# Tuning a nanobody against UPF0235 protein CMN27_10540

The target is the bacterial UPF0235 protein CMN27_10540: MQIDIKVVPGASKDQISGWLGPALKVRVRAAPEKGKANRAVIALLAEALHVAPATIRIERGQTRALKRVAIDDIDPGEFARRLGRPTP

The starting nanobody, numbered sequentially along its chain: EVQLVESGGGVVQPGGSLRLSCAASGFTLIDSYLYWYRQAAGIERELIASIDTAGDTLYVDSVKGRFTISRDNSENTMYLQMNSLRAEDTGLYYCAAIVDESDDFDYYWGQGTLVTVSS

Co-folded model of the target and the binder:
């Protein structure tokens, strides 16, 4: 399963802020440098979805705020139950 | 002013094909992630396809193998090629764009184009 996310690094807390259109808004405390924010995003998503962090990979946008993320071993219905669906 | 305008909807028989267009004005699509949604009567709007800035595409299972999203940056237009259409594909089709910005989140929608699949 793949989703698009918009990441705000250096935030005051780690938080999934819901959907804004087709992208999941994600805030992390970690600094934007060299994978720190990316690792925090993976950890936050893994916790929210109750999956292992190893099942989550950033496929696109490693150095950009807008990212495409792959999540293995989760069915779309379970994902939607935990995090909702992309909003109109 | 910023606009997305869908076109190409119409009435088609099951098994038929349509090509939808989404023309952008007021901004360029090259730095945008692009999306198609559809909305059947009485159902909430669902995301069905996306294409990122590198041209990588995603599809929901119900359209995978039948629909193809693409972009033409020189025409500032996104497309959805829909093949092997089914009655369940009937609905209003919307395009959307997210522009990648450093701090805020620009998100644009079109007005929709109607697709009817009926015998």
């Amino acid at each position: 399963m793949q989703i698009d996310i918009k990441v705000v690094p250096g935030a005051s807390k780690d938080q999934i802020s819901g959907w804004l259109g087709p992208a999941l808004k994600v805030r992390v405390r970690a600094a934007p440098e060299k994978g720190k924010a990316n690792r925090a995003v993976i950890a936050l998503l893994a916790e929210a979805l109750h999956v292992a962090p190893a099942t989550i990979r950033i496929e696109r946008g490693q150095t950009r705020a807008l990212k495409r993320v792959a999540i293995d071993d989760i069915d779309p219905g379970e994902f939607a139950r935990r995090l909702g669906r992309p909003t109109p | 002013e910023v606009q997305l305008v869908e076109s190409g909807g119409g009435v088609v028989q099951p098994g038929g094909s349509l090509r939808l267009s989404c023309a952008a004005s007021g901004f360029t699509l090259i730095d945008s992630y692009l999306y198609w949604y559809r909305q059947a009567a009485g159902i909430e709007r669902e995301l069905i396809a996306s294409i990122d800035t590198a041209g990588d595409t995603l599809y929901v299972d119900s359209v995978k193998g039948r629909f193809t999203i693409s972009r033409d940056n020189s025409e500032n237009t996104m497309y959805l090629q829909m093949n092997s259409l089914r009655a369940e594909d009937t609905g209003l089709y919307y395009c959307a764009a997210i522009v990648d910005e450093s701090d805020d989140f620009d998100y644009y929608w079109g007005q929709g184009t109607l697709v009817t699949v009926s015998s």

All structures and binding changes here are computed predictions, not experimental observations.

## 1. S50Q

Against the target, the S50Q candidate is predicted to perform worse than the starting design, which serves as the template until something beats it. Ser50, in the nanobody's CDR2 loop, hydrogen-bonds to target Arg68. Glutamine can form hydrogen bonds too, but it may be too long for this spot. The candidate has no reliable bound structure in which to check that idea.

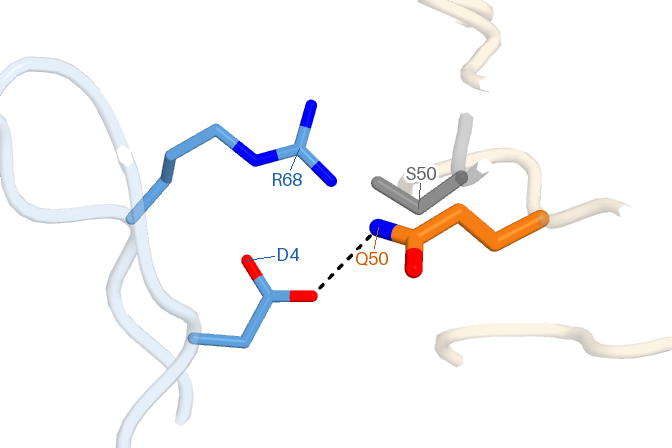
S50Q near target Asp4 and Arg68, with the old side chain in gray, the new one in orange and target residues in blue. Only one of the repeated predictions is pictured each time, with dashes for its possible hydrogen bonds; the text counts only contacts that most of the models share.

## 2. D52Q

The D52Q change seems to hurt predicted binding. Asp52 in CDR2 rests against target Arg60 and forms salt bridges with Arg60 and Arg68. Glutamine is polar but neutral, so losing the charge that complements these arginines is a likely cause, although its own placement is uncertain.

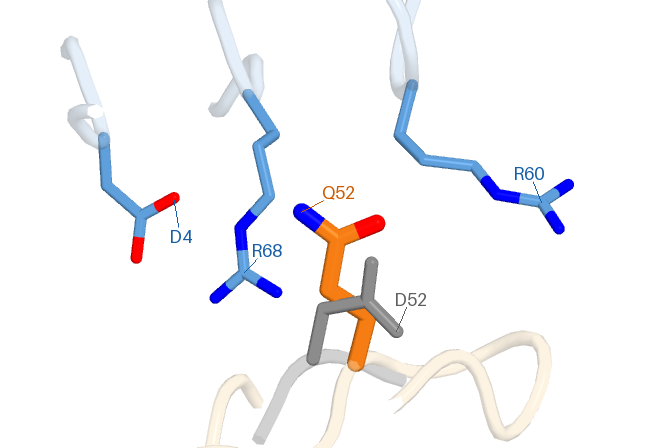
D52Q beside target Asp4, Arg60 and Arg68.

## 3. T57V

Here T57V lowers predicted binding. Thr57 in CDR2 only grazes target Arg68, and valine keeps its shape while replacing a hydroxyl with a methyl group. No dependable binding mode emerges, and so marginal a contact does not explain the loss.

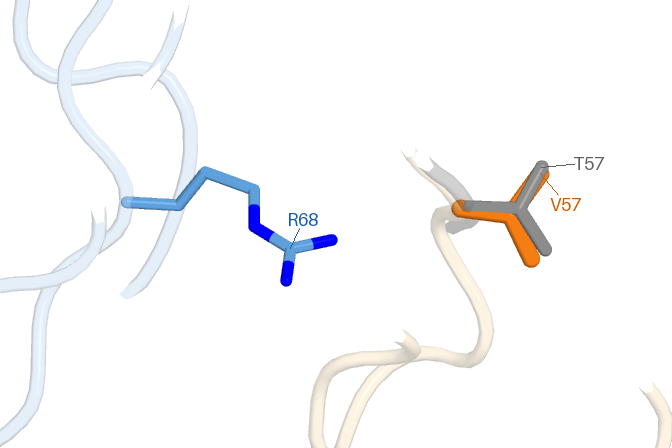
T57V laid onto the template's pose, with target Arg68.

## 4. Y107L

The Y107L candidate is expected to be a worse binder than the template. Tyr107, in the nanobody's CDR3, lies against target loop residues Gly21 and Pro88. Leucine stays hydrophobic but trades the flat ring for a shorter, forked side chain. It may fit this surface less well, though the new complex is too uncertain to tell.

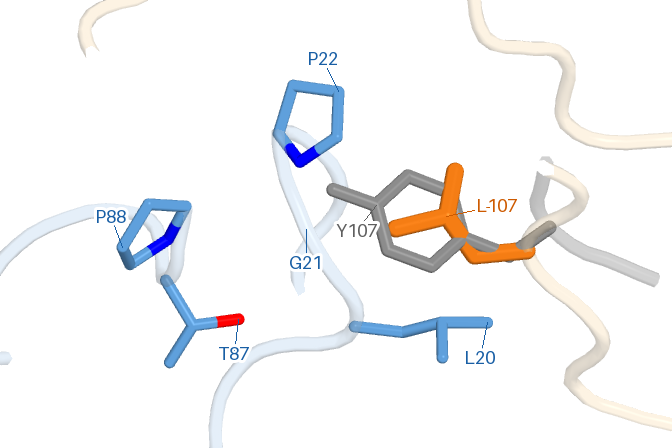
Y107L with target Leu20, Gly21, Pro22, Thr87 and Pro88.

## 5. S50R

Carrying S50R, the modelled complex appears less stable than the template's. The change puts a long, positive side chain where serine hydrogen-bonds to target Arg68, and the nanobody cannot be placed with confidence. Charge repulsion may contribute, but neutral glutamine also loses here, so limited room is the simpler shared explanation.

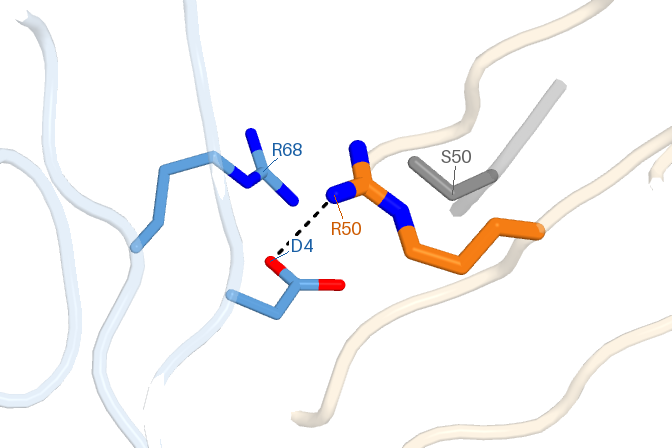
S50R next to target Asp4 and Arg68.

## 6. Y107F

Against the target, Y107F is predicted to perform worse than the template. Phenylalanine keeps the ring that meets target Gly21 and Pro88 and drops only the hydroxyl. That hydroxyl has no identified hydrogen bond to the target, and the candidate's bound structure is unreliable, so the contacts leave this result unexplained.

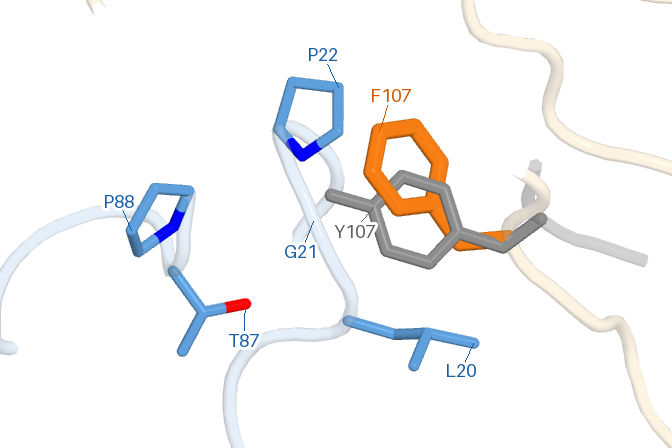
Y107F near target Leu20, Gly21, Pro22 and Pro88.

## 7. Y33F

The Y33F change seems to help predicted binding, and this candidate becomes the template. Tyr33 in CDR1 sits against target Asp4, Leu66 and Lys67 and hydrogen-bonds to the Leu66 backbone. Phe33 gives up that bond but keeps the packing and extends it to target Arg60 and Arg68. Without a hydroxyl to satisfy, the ring may be freer to settle among these side chains, whose carbon-rich stems offer nonpolar surface.

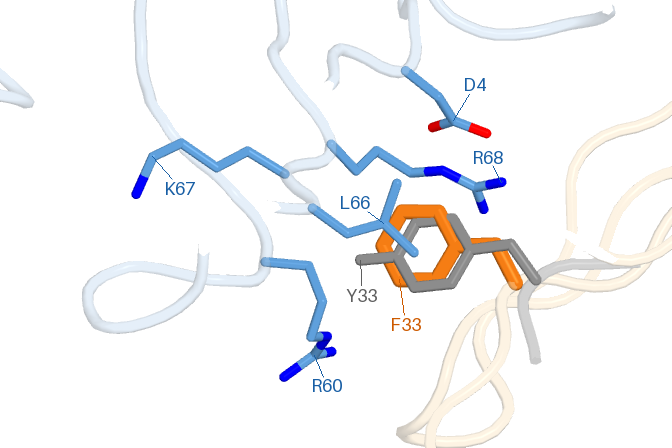
Y33F among target Asp4, Arg60, Leu66, Lys67 and Arg68.

## 8. Y107M

Here Y107M raises predicted binding by a wide margin, and it joins Y33F in the template. With Phe33 in place, the nanobody's Tyr107 contacts target Leu20, Gly21, Pro22 and Pro88. Met107 lets go of Pro88 and keeps the rest.

Other nanobody residues adjust. Framework Glu44 now meets target Pro88, Ile98 exchanges target Ala23 for Leu20, and Val99 gains a backbone hydrogen bond to target Lys6. Flexible, unbranched methionine may let CDR3 seat itself better. Leucine and phenylalanine were tried before Y33F, so they are not a clean comparison.

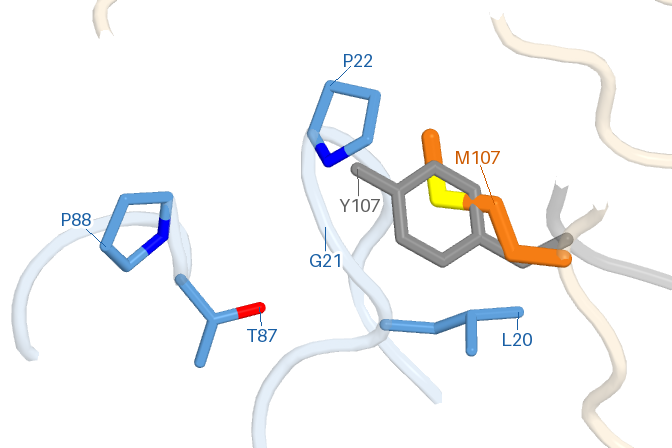
Y107M with target Leu20, Gly21, Pro22, Thr87 and Pro88.

## 9. T53I

The T53I candidate is expected to be a far worse binder than the template. Thr53 in CDR2 just brushes target Arg60, whereas isoleucine presses against Arg60 and Leu66. The nanobody's Leu47 also gains contact with target Pro22, and its Asp52 with Arg68.

However, nanobody Phe33 loses target Arg60 and Arg68, and Tyr35 loses its hydrogen bond to target Asp4. The added bulk seems to displace interactions worth more than those it creates.

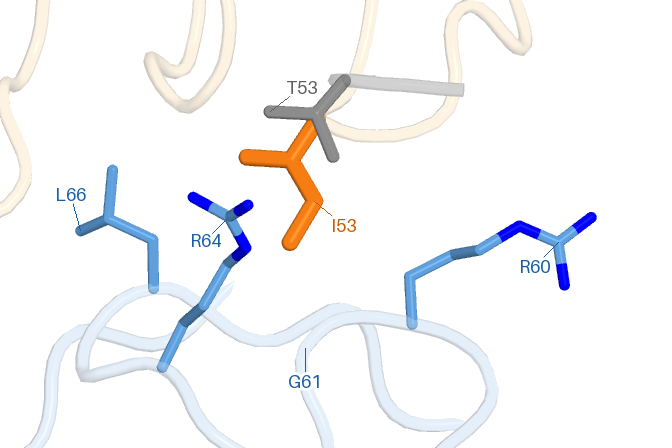
T53I near target Arg60, Gly61, Arg64 and Leu66.

## 10. D104E

Carrying D104E, the modelled complex appears about as stable as the template's, and the change is not kept. Asp104 in CDR3 makes a backbone hydrogen bond to target Lys6, and glutamate does the same. With that bond and the charge preserved, the extra length probably matters little.

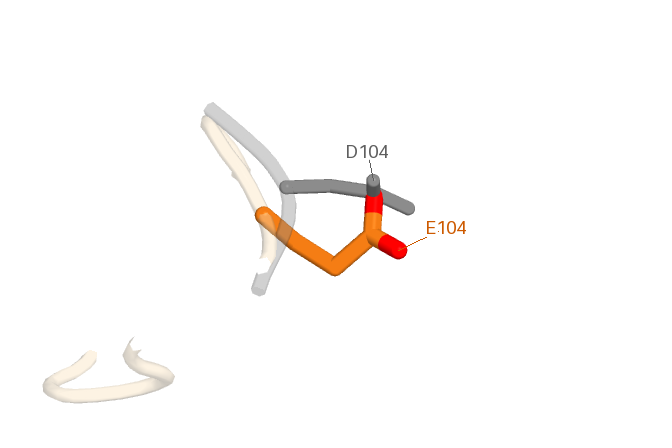
D104E, with no target residue close enough to be drawn.

## 11. A54E

Against the target, A54E is predicted to perform far worse than the template. Ala54 in CDR2 lies against target Arg60. Glutamate keeps that contact but forms no salt bridge, while nanobody Phe33 loses its contact with the same arginine. The nanobody's Asp52 and Asp56 already pair with Arg60, so another acid may only crowd the site and repel its neighbours.

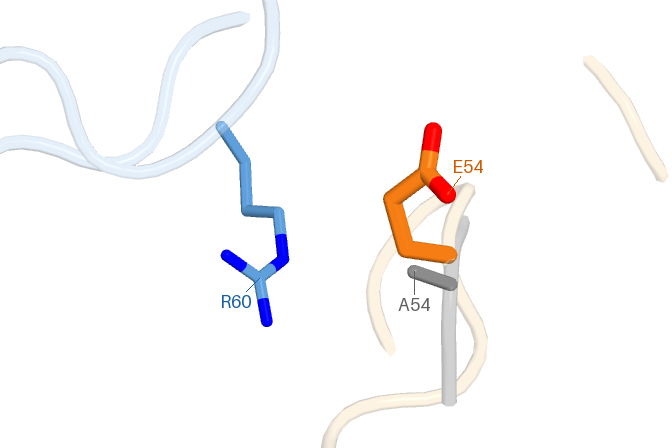
A54E beside target Arg60.

## 12. T53P

The T53P change seems to hurt predicted binding badly. Threonine's light touch on target Arg60 gives way to a proline with no lasting target contact. Nanobody Phe33 loses Arg60 and Arg68, and Asp52 shifts its packing from Arg60 to Arg68.

Proline restricts the backbone and may reshape CDR2. Both replacements for Thr53 cost Phe33 the same contacts, which suggests that threonine helps maintain the local geometry.

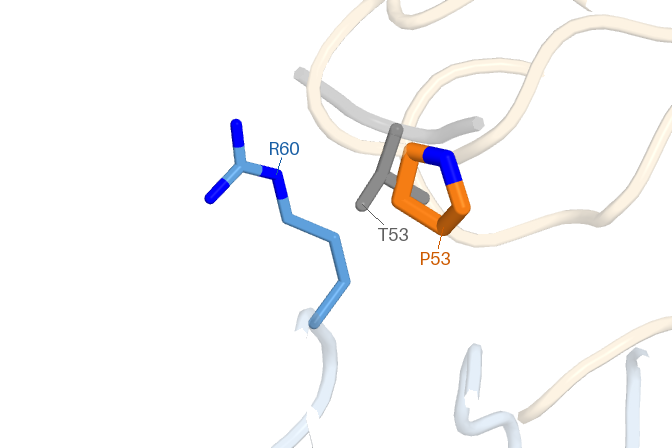
T53P near target Arg60.

## 13. L58D

Here L58D lowers predicted binding. Leu58 in CDR2 rests on target Gln2 and Arg68, while the shorter aspartate finds no steady partner despite the arginine's opposite charge. Nanobody Phe33, Leu47 and Asp52 pick up target Ala23, Pro22 and Arg68, respectively. But Phe33 loses Arg60 and Arg68, and Tyr35 no longer hydrogen-bonds to target Asp4. Nonpolar reach seems more useful than charge at this position.

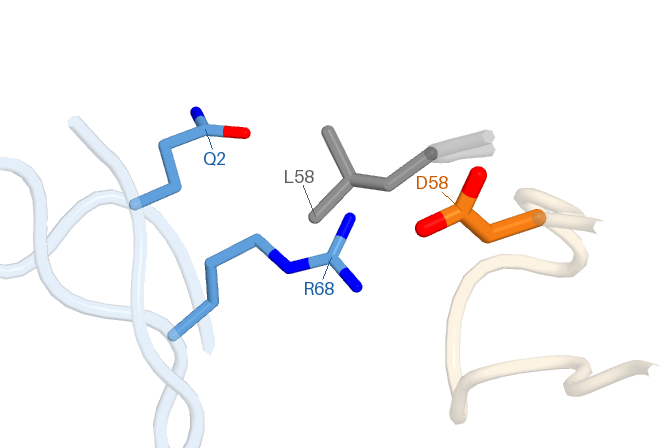
L58D with target Gln2 and Arg68.

## 14. D31I

The D31I candidate is expected to be a much worse binder than the template. Asp31 in CDR1 forms a salt bridge with target Arg64, whereas isoleucine only skims Arg64 and Leu66. No other contacts shift, so the lost charge pair is the likeliest cause.

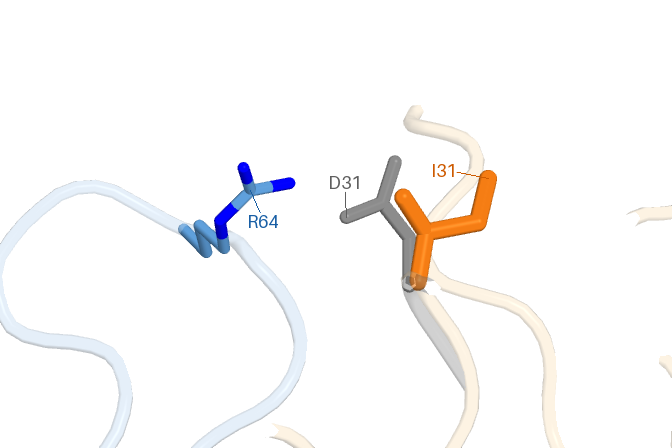
D31I beside target Arg64.

## 15. S102Q

Carrying S102Q, the modelled complex appears roughly as stable as the template's, so serine stays. Ser102 in CDR3 has no consistent contact with the target, and the longer glutamine reaches target Pro9 and Ala65. The added contact may only just repay the cost of ordering a flexible, polar side chain.

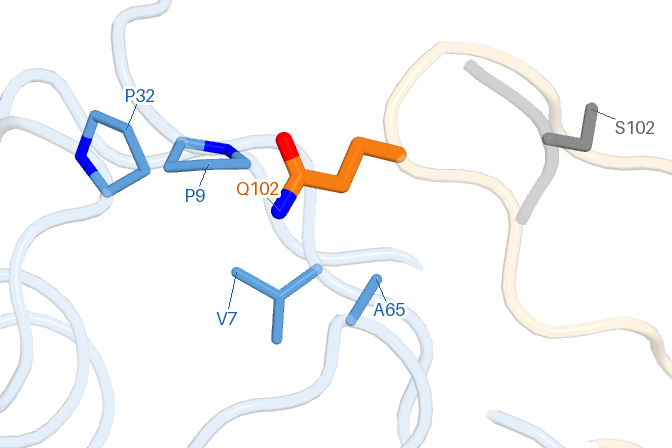
S102Q, with the old binder laid onto the new pose, near target Val7, Pro9, Pro32 and Ala65.

## 16. M107I

Against the target, M107I is predicted to perform on par with the template, which keeps its methionine. Met107 covers target Leu20, Gly21 and Pro22, while isoleucine holds only Leu20. Neither the wider coverage nor an unbranched chain seems essential, then. Removing tyrosine's bulk may be what helps once Phe33 is present, though the contacts do not explain leucine's earlier loss.

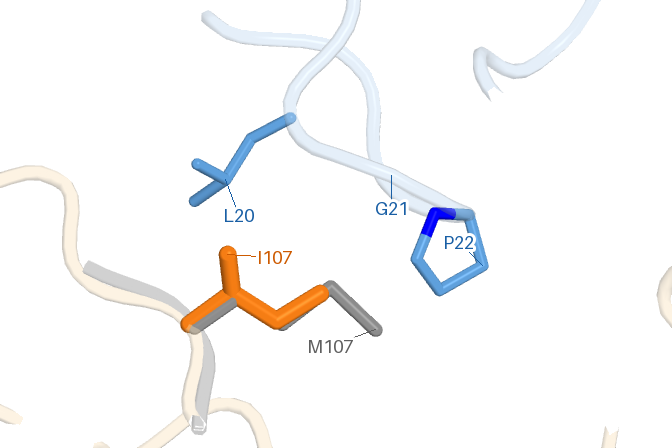
M107I with target Leu20, Gly21 and Pro22.

## The final design

The best design is candidate 8, Y33F/Y107M: EVQLVESGGGVVQPGGSLRLSCAASGFTLIDSFLYWYRQAAGIERELIASIDTAGDTLYVDSVKGRFTISRDNSENTMYLQMNSLRAEDTGLYYCAAIVDESDDFDMYWGQGTLVTVSS

It is predicted to bind far better than the starting nanobody, with moderate confidence in the modelled interface.

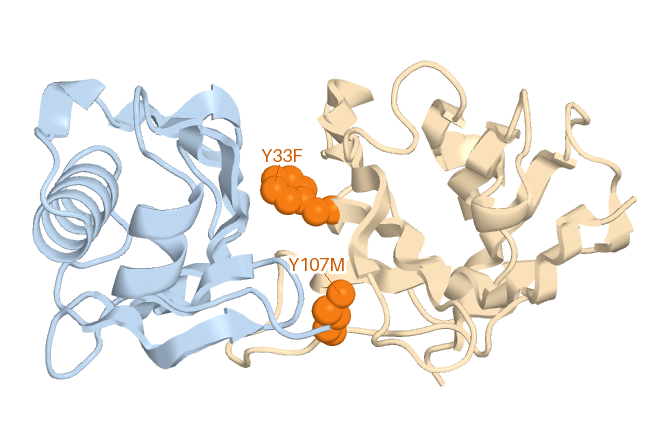
The final complex, with the target in pale blue, the nanobody in pale orange and the Y33F/Y107M side chains as orange spheres.

## What this target wants from a binder

The predictions favor acids placed to meet the target's arginines: nanobody Asp52 and Asp56 at target Arg60, and Asp31 and Asp100 at target Arg64. Changes at 31 and 52 support this, while the case for 56 and 100 rests on modelled contacts alone.

They also favor nonpolar packing: phenylalanine at nanobody position 33 against target Leu66 and its neighbours, leucine at 58 against Gln2 and Arg68, and methionine or isoleucine at 107 against Leu20. The nanobody's Ile98 and Phe105 share that last patch, and its Tyr35 hydrogen-bonds to target Asp4, though none of these is varied here.

In CDR2, the predictions favor keeping the compact Ser50, Thr53, Ala54 and Thr57. They argue against added bulk or proline near target Arg60 and Arg68, and against new acids at 54 or 58 merely because an arginine is close. Leucine and phenylalanine at 107 are disfavored too, at least alongside Tyr33. Nanobody positions 102 and 104 tolerate the longer polar side chains tried, with no predicted gain.